# Reading an antibody interface, edit by edit

The surface this antibody covers combines a strand–turn–strand segment, neighbouring loops and short helical stretches, with hydrophobic side chains set among charged ones. It belongs to an AMP-binding enzyme C-terminal domain-containing protein from Protostomia.

Target sequence: MDKDGYLYFIGREKEMIIRGGVNIYPVEIKKTIVEHPSVAEAQVFSVPDDRHDEEICAWIKLKLNAPPCQAEDIKKFLADKLAFFKIPKHIRFVDQFITTTTGKVQKFKLYQVMANELKEAKK

Starting antibody Fv: VH: QVQLQESGPGLVKPSQTLSLSCTVSGGSISSRGSTWSWIRQYPGKGLEWIGYITYRGKTNYNPSLKSRITISQHTSENQFSLKLNSVTVADTAVYYCARPSDSPSAAGALAIWGQGTMVTVSS VL: QSVLTQPPSASGSPGQSVTISCTGTSSNIGSQNIASWYQHHPGKAPKLIISEVSYRPSGVPDRFSGSKSGNTASLTVSGLQAEDEAEYYCSSLDSSFNNVFGGGTKLTVL

Backbone model:
Amino acid sequence: MDKDGYLYFIGREKEMIIRGGVNIYPVEIKKTIVEHPSVAEAQVFSVPDDRHDEEICAWIKLKLNAPPCQAEDIKKFLADKLAFFKIPKHIRFVDQFITTTTGKVQKFKLYQVMANELKEAKK
Amino acid sequence: QVQLQESGPGLVKPSQTLSLSCTVSGGSISSRGSTWSWIRQYPGKGLEWIGYITYRGKTNYNPSLKSRITISQHTSENQFSLKLNSVTVADTAVYYCARPSDSPSAAGALAIWGQGTMVTVSS
Amino acid sequence: QSVLTQPPSASGSPGQSVTISCTGTSSNIGSQNIASWYQHHPGKAPKLIISEVSYRPSGVPDRFSGSKSGNTASLTVSGLQAEDEAEYYCSSLDSSFNNVFGGGTKLTVL
């Protein structure tokens, strides 16, 4: 994660993603993801993208004993409910989120993990 | 409340470059989340999207016009501009600048428009 | 050629309802919730009247409504009034975030 990514993330604490010139609000996407019967919890945030400035990333915790669920299952579910530019490009399933000692999800750390992985994948 | 006003020459000769400016008032062109668009309307015909520039300077252009378009930010004047190269009579149109609303329900739609400026391409 | 297809004209008498269609593809209108409608009176700027298929911005009369079925978005104007006489344009984003517009429909109030 470079200096621009860090500064950009801090300025976005009002929870808005800018993808392809469109202002997108993660809370709308998060609320829709958790309507999926297999989803227990979701976190939605942006990562840097060469084509669209930012891309939408979702980390999803499934319910205990949920049936197998792939990223495409979530994308198909969302396609019936959200405009195409609100559908996350990057979806990850997790057992637990990175949290503070009081249990608050550390979204900036999720951003850092995801941005680094995408950077490494381009090498 | 944000307002937009187009300015530029009303007459341009064929093969020359059309240059227009859009002055932004009631807001900053550099505000995070702002996207600034150019649209035109042919005489007696429909609207055509030309392109946009984001607050970070990222552009997206109509593929049919892309080779002839440059959209630029001019932060010190609180303006953005359109240059259209190698104009012909087919480029005669009313040119509008516009931007989206910040409202989540209006995402992807152009809520705020300038009054438009007529440009005639003629010898 | 417009990417989105609209009838070139429509008409109705005061008090009637008129529906204007806008047909695109699965990559624009067919995508969930991305159709918009603009009203354009001669000599004025276009005005956004419907966004995301059916949302009506504040200040737009409730006689304007939008819907979508498959690749076709529809604008319905009920209780027609003389001031509704204007050009109406549909719009969408395609999968590359390009704005696309319909060719426009001239609505005449008889």

Every structure and every change in binding here comes from a computer model, and none has been measured. Numbering runs sequentially along each chain. Antibody residues are marked heavy or light, and unmarked residues belong to the target. Each variant is compared with the reference, the best design so far.

## 1. Light N33E

What does light N33E do to predicted binding? Nothing notable. The asparagine in CDR-L1 only grazes K81 and A83, while glutamate rests against A83 without finding a charged partner. The starting design remains the reference.

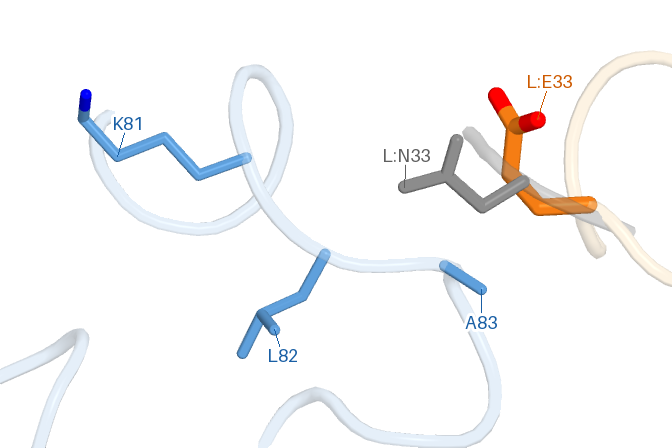
Light N33E near target K81, L82 and A83, with the old side chain gray, the new one orange and the target's residues blue. Only one of the repeated predictions is pictured each time, with dashes for its possible hydrogen bonds; a bond that most other predictions lack is treated as absent in the text.

## 2. Heavy T35H + light S31I

After heavy T35H + light S31I, does predicted binding fall? No, it stays level, and neither edit is kept. Histidine, like threonine, hydrogen-bonds to the G21 backbone, so it seems an adequate substitute. Light I31 merely brushes A79.

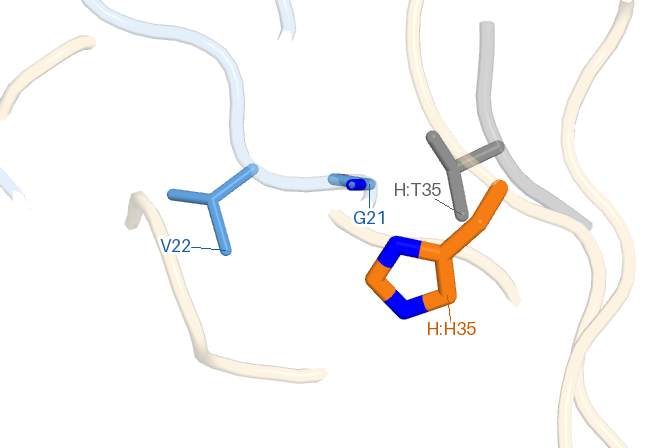
Heavy T35H beside target G21 and V22.

## 3. Heavy S105R

Is heavy S105R expected to raise affinity or lower it? To raise it, and this becomes the reference. The CDR-H3 serine has no lasting contact, and arginine only skims E28, though their opposite charges may help.

The gain may be indirect: light Q32 forms a backbone hydrogen bond with F84, and light N33 bonds to the backbones of A79 and L82.

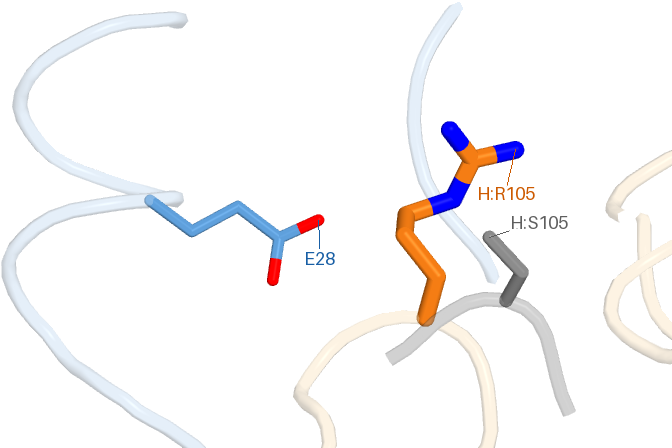
Heavy S105R near target E28.

## 4. Heavy Y55I

Is the heavy Y55I variant modelled as a stronger binder or a weaker one? Neither, so the reference stands. The CDR-H2 tyrosine lies against I18, and isoleucine loses that contact. Either it matters little, or new packing of heavy A107 on F85 compensates.

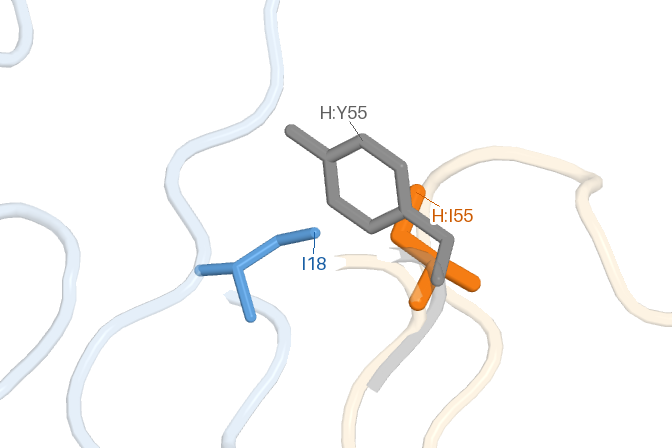
Heavy Y55I beside target I18.

## 5. Heavy P100M + S103L + A107S + light P57L

What does heavy P100M + S103L + A107S + light P57L do to computed binding? It strengthens it, and all four carry forward.

In CDR-H3, methionine reaches the hydrophobic V22, which proline did not. Heavy S107 turns alanine's glancing contacts into a hydrogen bond with the N23 backbone and packing on F85. Heavy L103 only grazes Y25, and light L57 stays clear. The methionine and serine look the likeliest contributors, but neither is tested alone.

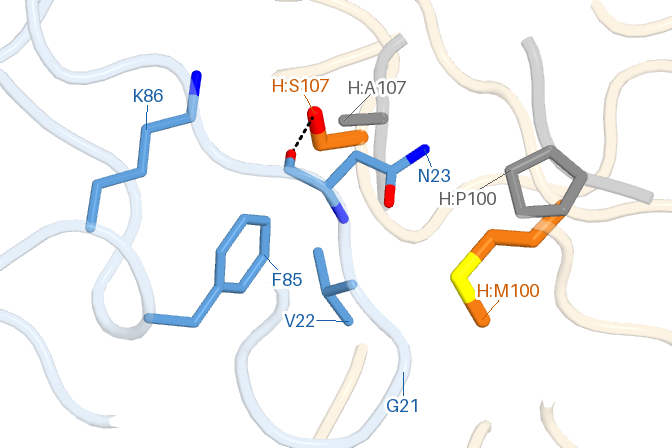
Heavy A107S + P100M with target G21, V22, N23, F85 and K86.

## 6. Light E52F + F97I

Does predicted binding drop after light E52F + F97I? Yes, and the pair is discarded. In CDR-L2, phenylalanine meets A83 but cannot replace glutamate's salt bridge to K86. In CDR-L3, the ring spanning R19, V22, H52 and F85 gives way to an isoleucine reaching only V22 and F84. Either loss could be responsible.

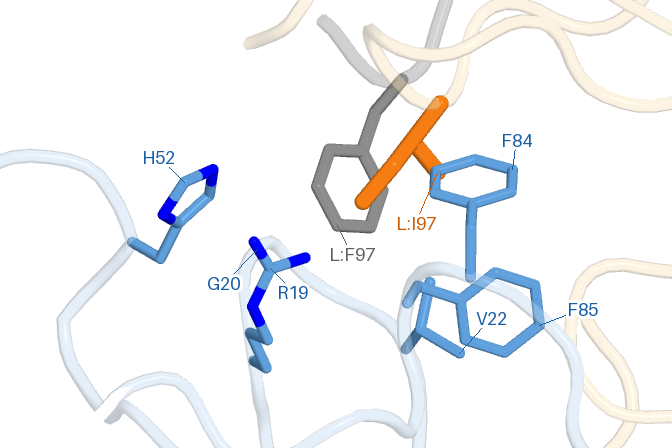
Light F97I among target R19, G20, V22, H52, F84 and F85.

## 7. Heavy T35R + D102S + P104F + S107T

Should we expect heavy T35R + D102S + P104F + S107T to enhance affinity or reduce it? To reduce it greatly, so the reference holds.

The edited positions lose their hydrogen bonds to G21, Y25, K86 and N23, respectively. Heavy F104 packs against F9 and Y25, but added hydrophobic contact apparently cannot repay the lost polar anchors.

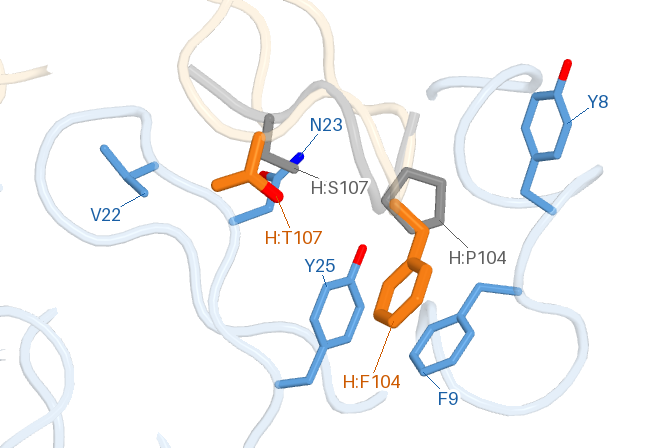
Heavy P104F + S107T near target Y8, F9, V22, N23 and Y25, with the old binder laid onto the new pose.

## 8. Heavy M100E + S107R

Is heavy M100E + S107R a stronger or weaker binder in the model? A far weaker one, and it is dropped. No reliable bound arrangement emerges, so we cannot read new contacts. Plausibly, charged side chains fit poorly where methionine met V22 and a small serine sat against N23 and F85.

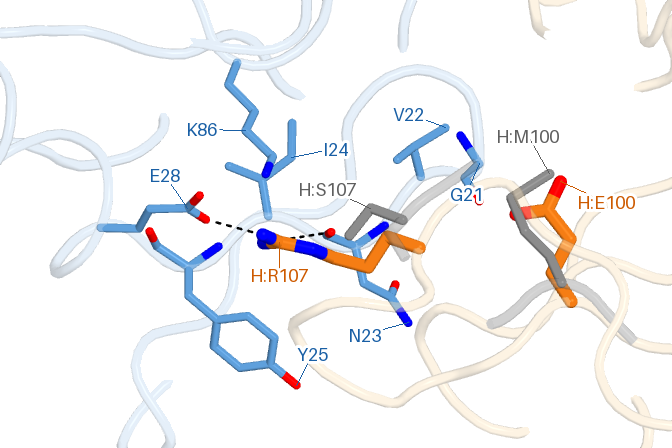
Heavy S107R + M100E around target V22, N23, Y25, E28 and K86.

## 9. Heavy Y52N + T54H

How does heavy Y52N + T54H affect predicted binding? It weakens it, and we keep the reference. Tyrosine hydrogen-bonds to the G20 backbone, which the shorter asparagine seems unable to reach. Histidine packs on I18 and G21 where threonine hardly made contact, but that evidently falls short.

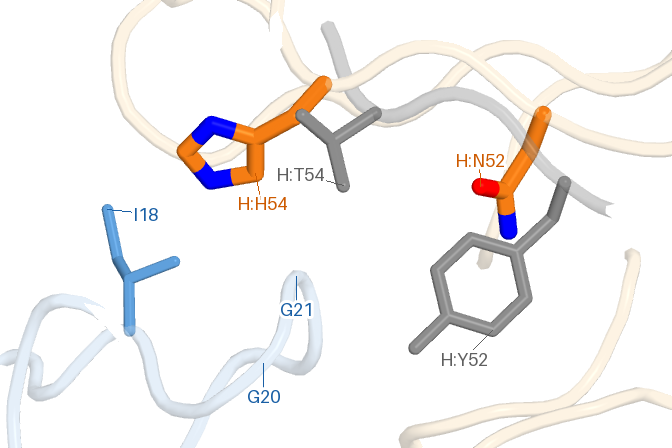
Heavy T54H + Y52N beside target I18, G20 and G21.

## 10. Light S95R

Does light S95R bring computed binding down? No, it holds steady, and the edit is left behind. Arginine lies against F84, which serine only brushed. An extra contact need not bring a gain.

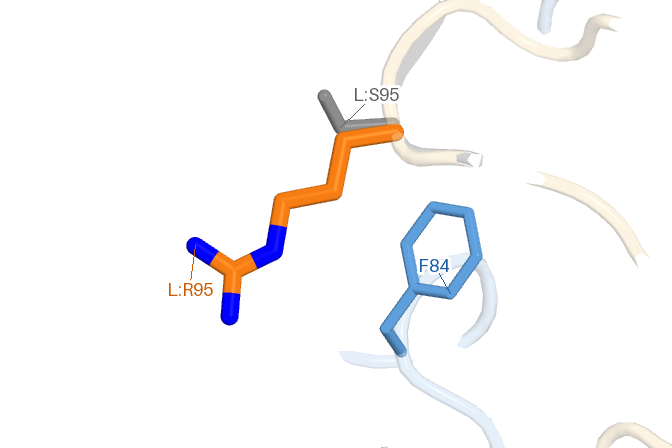
Light S95R beside target F84.

## 11. Heavy D102G + L103V + S107P + light F97Y

Is heavy D102G + L103V + S107P + light F97Y expected to help affinity or hurt it? Neither, so the reference is unchanged.

Heavy G102 keeps the Y25 hydrogen bond, which uses the antibody's backbone, while heavy V103 gives up a marginal contact. Heavy P107 retains F85 but loses the N23 bond. Light Y97 preserves the ring's packing and adds a hydrogen bond to R19, so gains and losses may cancel.

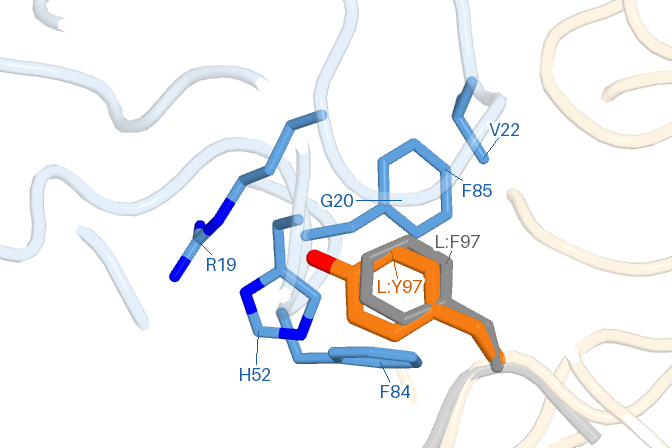
Light F97Y among target R19, G20, V22, H52, F84 and F85.

## 12. Heavy T54S + S107R + light S95G + F97Y

Does heavy T54S + S107R + light S95G + F97Y make a stronger or weaker predicted binder? A much weaker one, which is set aside. The model cannot place it with confidence. Heavy T54 and light S95 had only faint contacts, and light F97Y appeared in a level variant. Suspicion falls on heavy S107R, shared with variant 8, though never isolated.

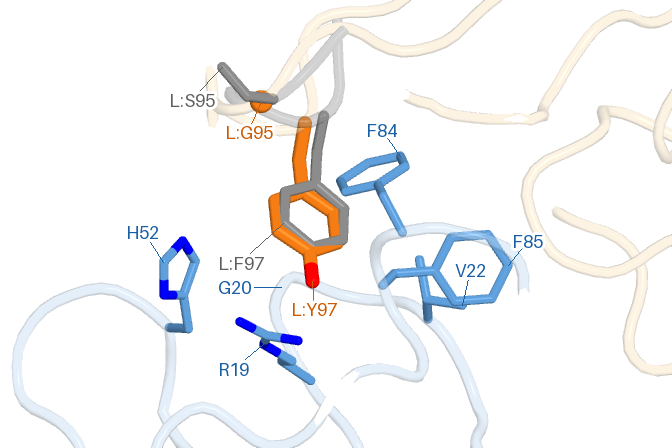
Light F97Y + S95G near target R19, V22, H52, F84 and F85.

## 13. Heavy G33L + S101D

What does heavy G33L + S101D do to modelled binding? It weakens it sharply, and neither edit survives. The CDR-H1 glycine bonds to N23 through its backbone; leucine loses that bond and meets E13 and M16 instead. Heavy residue 101 grazes N23 either way. Perhaps the close approach needs glycine, although the added charge could also hurt.

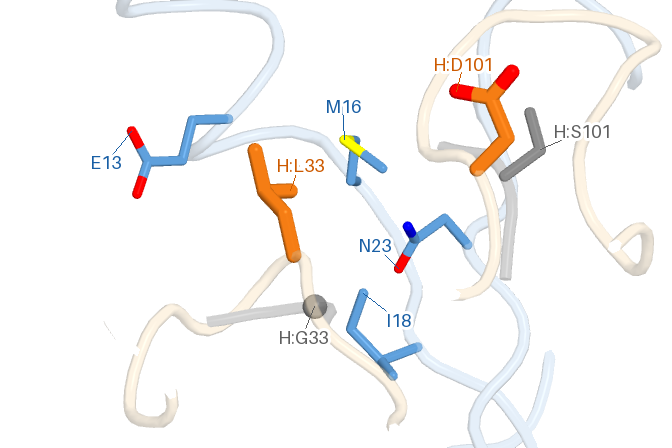
Heavy G33L + S101D with target E13, M16, I18 and N23.

## 14. Light S31V + N33Y + L93E + S96R

Does predicted binding decline with light S31V + N33Y + L93E + S96R? Yes, steeply, so the reference stays.

Tyrosine forfeits asparagine's bonds to the A79 and L82 backbones. Glutamate puts a charge where leucine packed on F84 and F85, and arginine approaches the like-charged R51. Light residue 31 remains out of contact. Any of the three apparent mismatches could contribute.

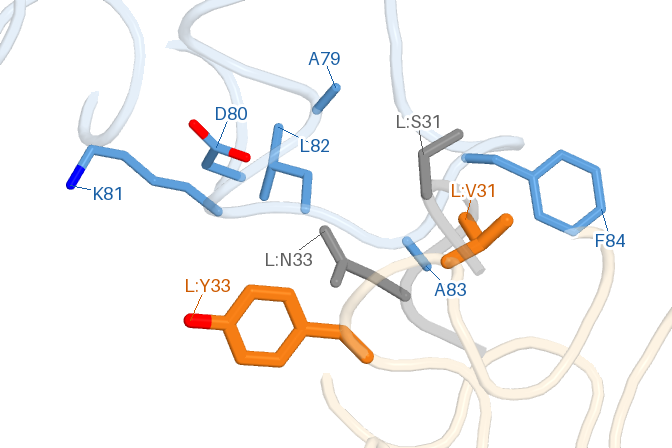
Light N33Y + S31V along target A79 through F84.

## 15. Heavy Y55I + G108Y + light S95T + F97G

Is heavy Y55I + G108Y + light S95T + F97G expected to raise or lower affinity? To lower it, and it is not retained.

Glycine removes all the packing of light F97, the likeliest cause. Heavy Y108 gains packing on F85, light T95 still just brushes F84, and heavy I55 again loses I18, which cost nothing notable earlier.

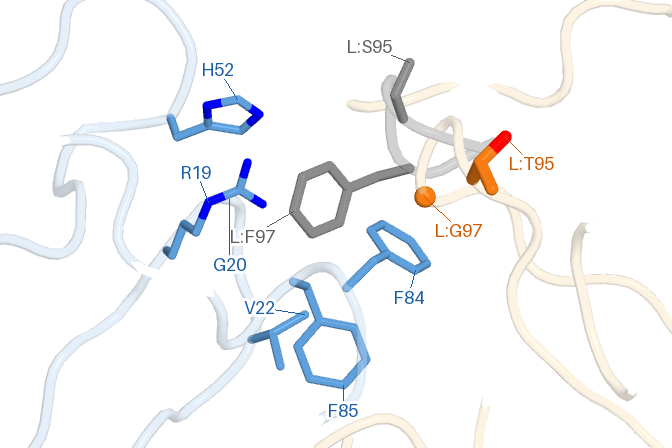
Light F97G + S95T near target R19, V22, H52, F84 and F85.

## 16. Light Q32L + I34T

Is light Q32L + I34T modelled as stronger or weaker than the reference? Stronger, and both edits are kept.

Leucine preserves glutamine's backbone bond and packing with F84, while threonine, like isoleucine, meets F84 and F85. Nearby, light E52 gains A83 and light F97 gains F84, as light L93 loses it. Leucine may suit the aromatic surface better, but these small shifts do not clearly explain the gain.

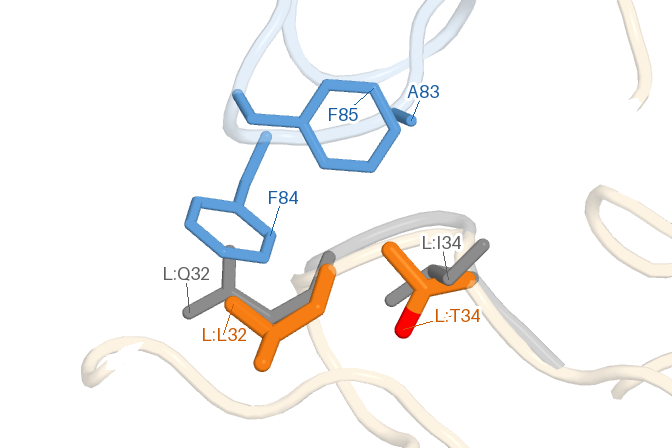
Light I34T + Q32L against target A83, F84 and F85.

## The resulting design

Variant 16 is the best overall, carrying heavy P100M + S103L + S105R + A107S and light Q32L + I34T + P57L. Its predicted binding is far better than the start's, with moderate confidence in the interface.

Final sequence: VH: QVQLQESGPGLVKPSQTLSLSCTVSGGSISSRGSTWSWIRQYPGKGLEWIGYITYRGKTNYNPSLKSRITISQHTSENQFSLKLNSVTVADTAVYYCARMSDLPRASGALAIWGQGTMVTVSS VL: QSVLTQPPSASGSPGQSVTISCTGTSSNIGSLNTASWYQHHPGKAPKLIISEVSYRLSGVPDRFSGSKSGNTASLTVSGLQAEDEAEYYCSSLDSSFNNVFGGGTKLTVL

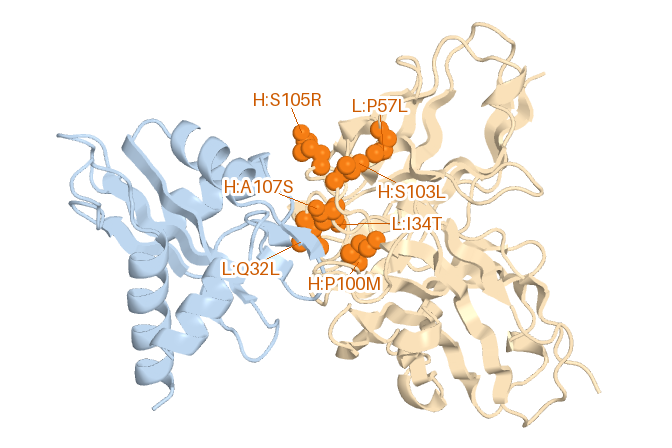
The final complex, with the target pale blue, the binder pale orange and side chains that differ from the start as orange spheres.

## What this target wants

The predictions favor uncharged cover over V22, F84 and F85: an aromatic ring at light 97, hydrophobic side chains at heavy 100 and light 32 and 93, and threonine at light 34.

They also favor hydrogen bonds along the segment from G20 to Y25, supplied by tyrosine at heavy 52, threonine or histidine at heavy 35, a compact serine at heavy 107, and the backbones of heavy G33 and residue 102. Across the site, light N33 bonds to the A79 and L82 backbones, while light E52 and heavy P104 engage K86. Arginine at heavy 105 is the only single edit predicted to help.

Since most edits come in groups, the cautions are inferences. Avoid bulk at heavy 33 and 107, charge against the hydrophobic patch, shrinking light 97, and trading hydrogen bonds for extra packing.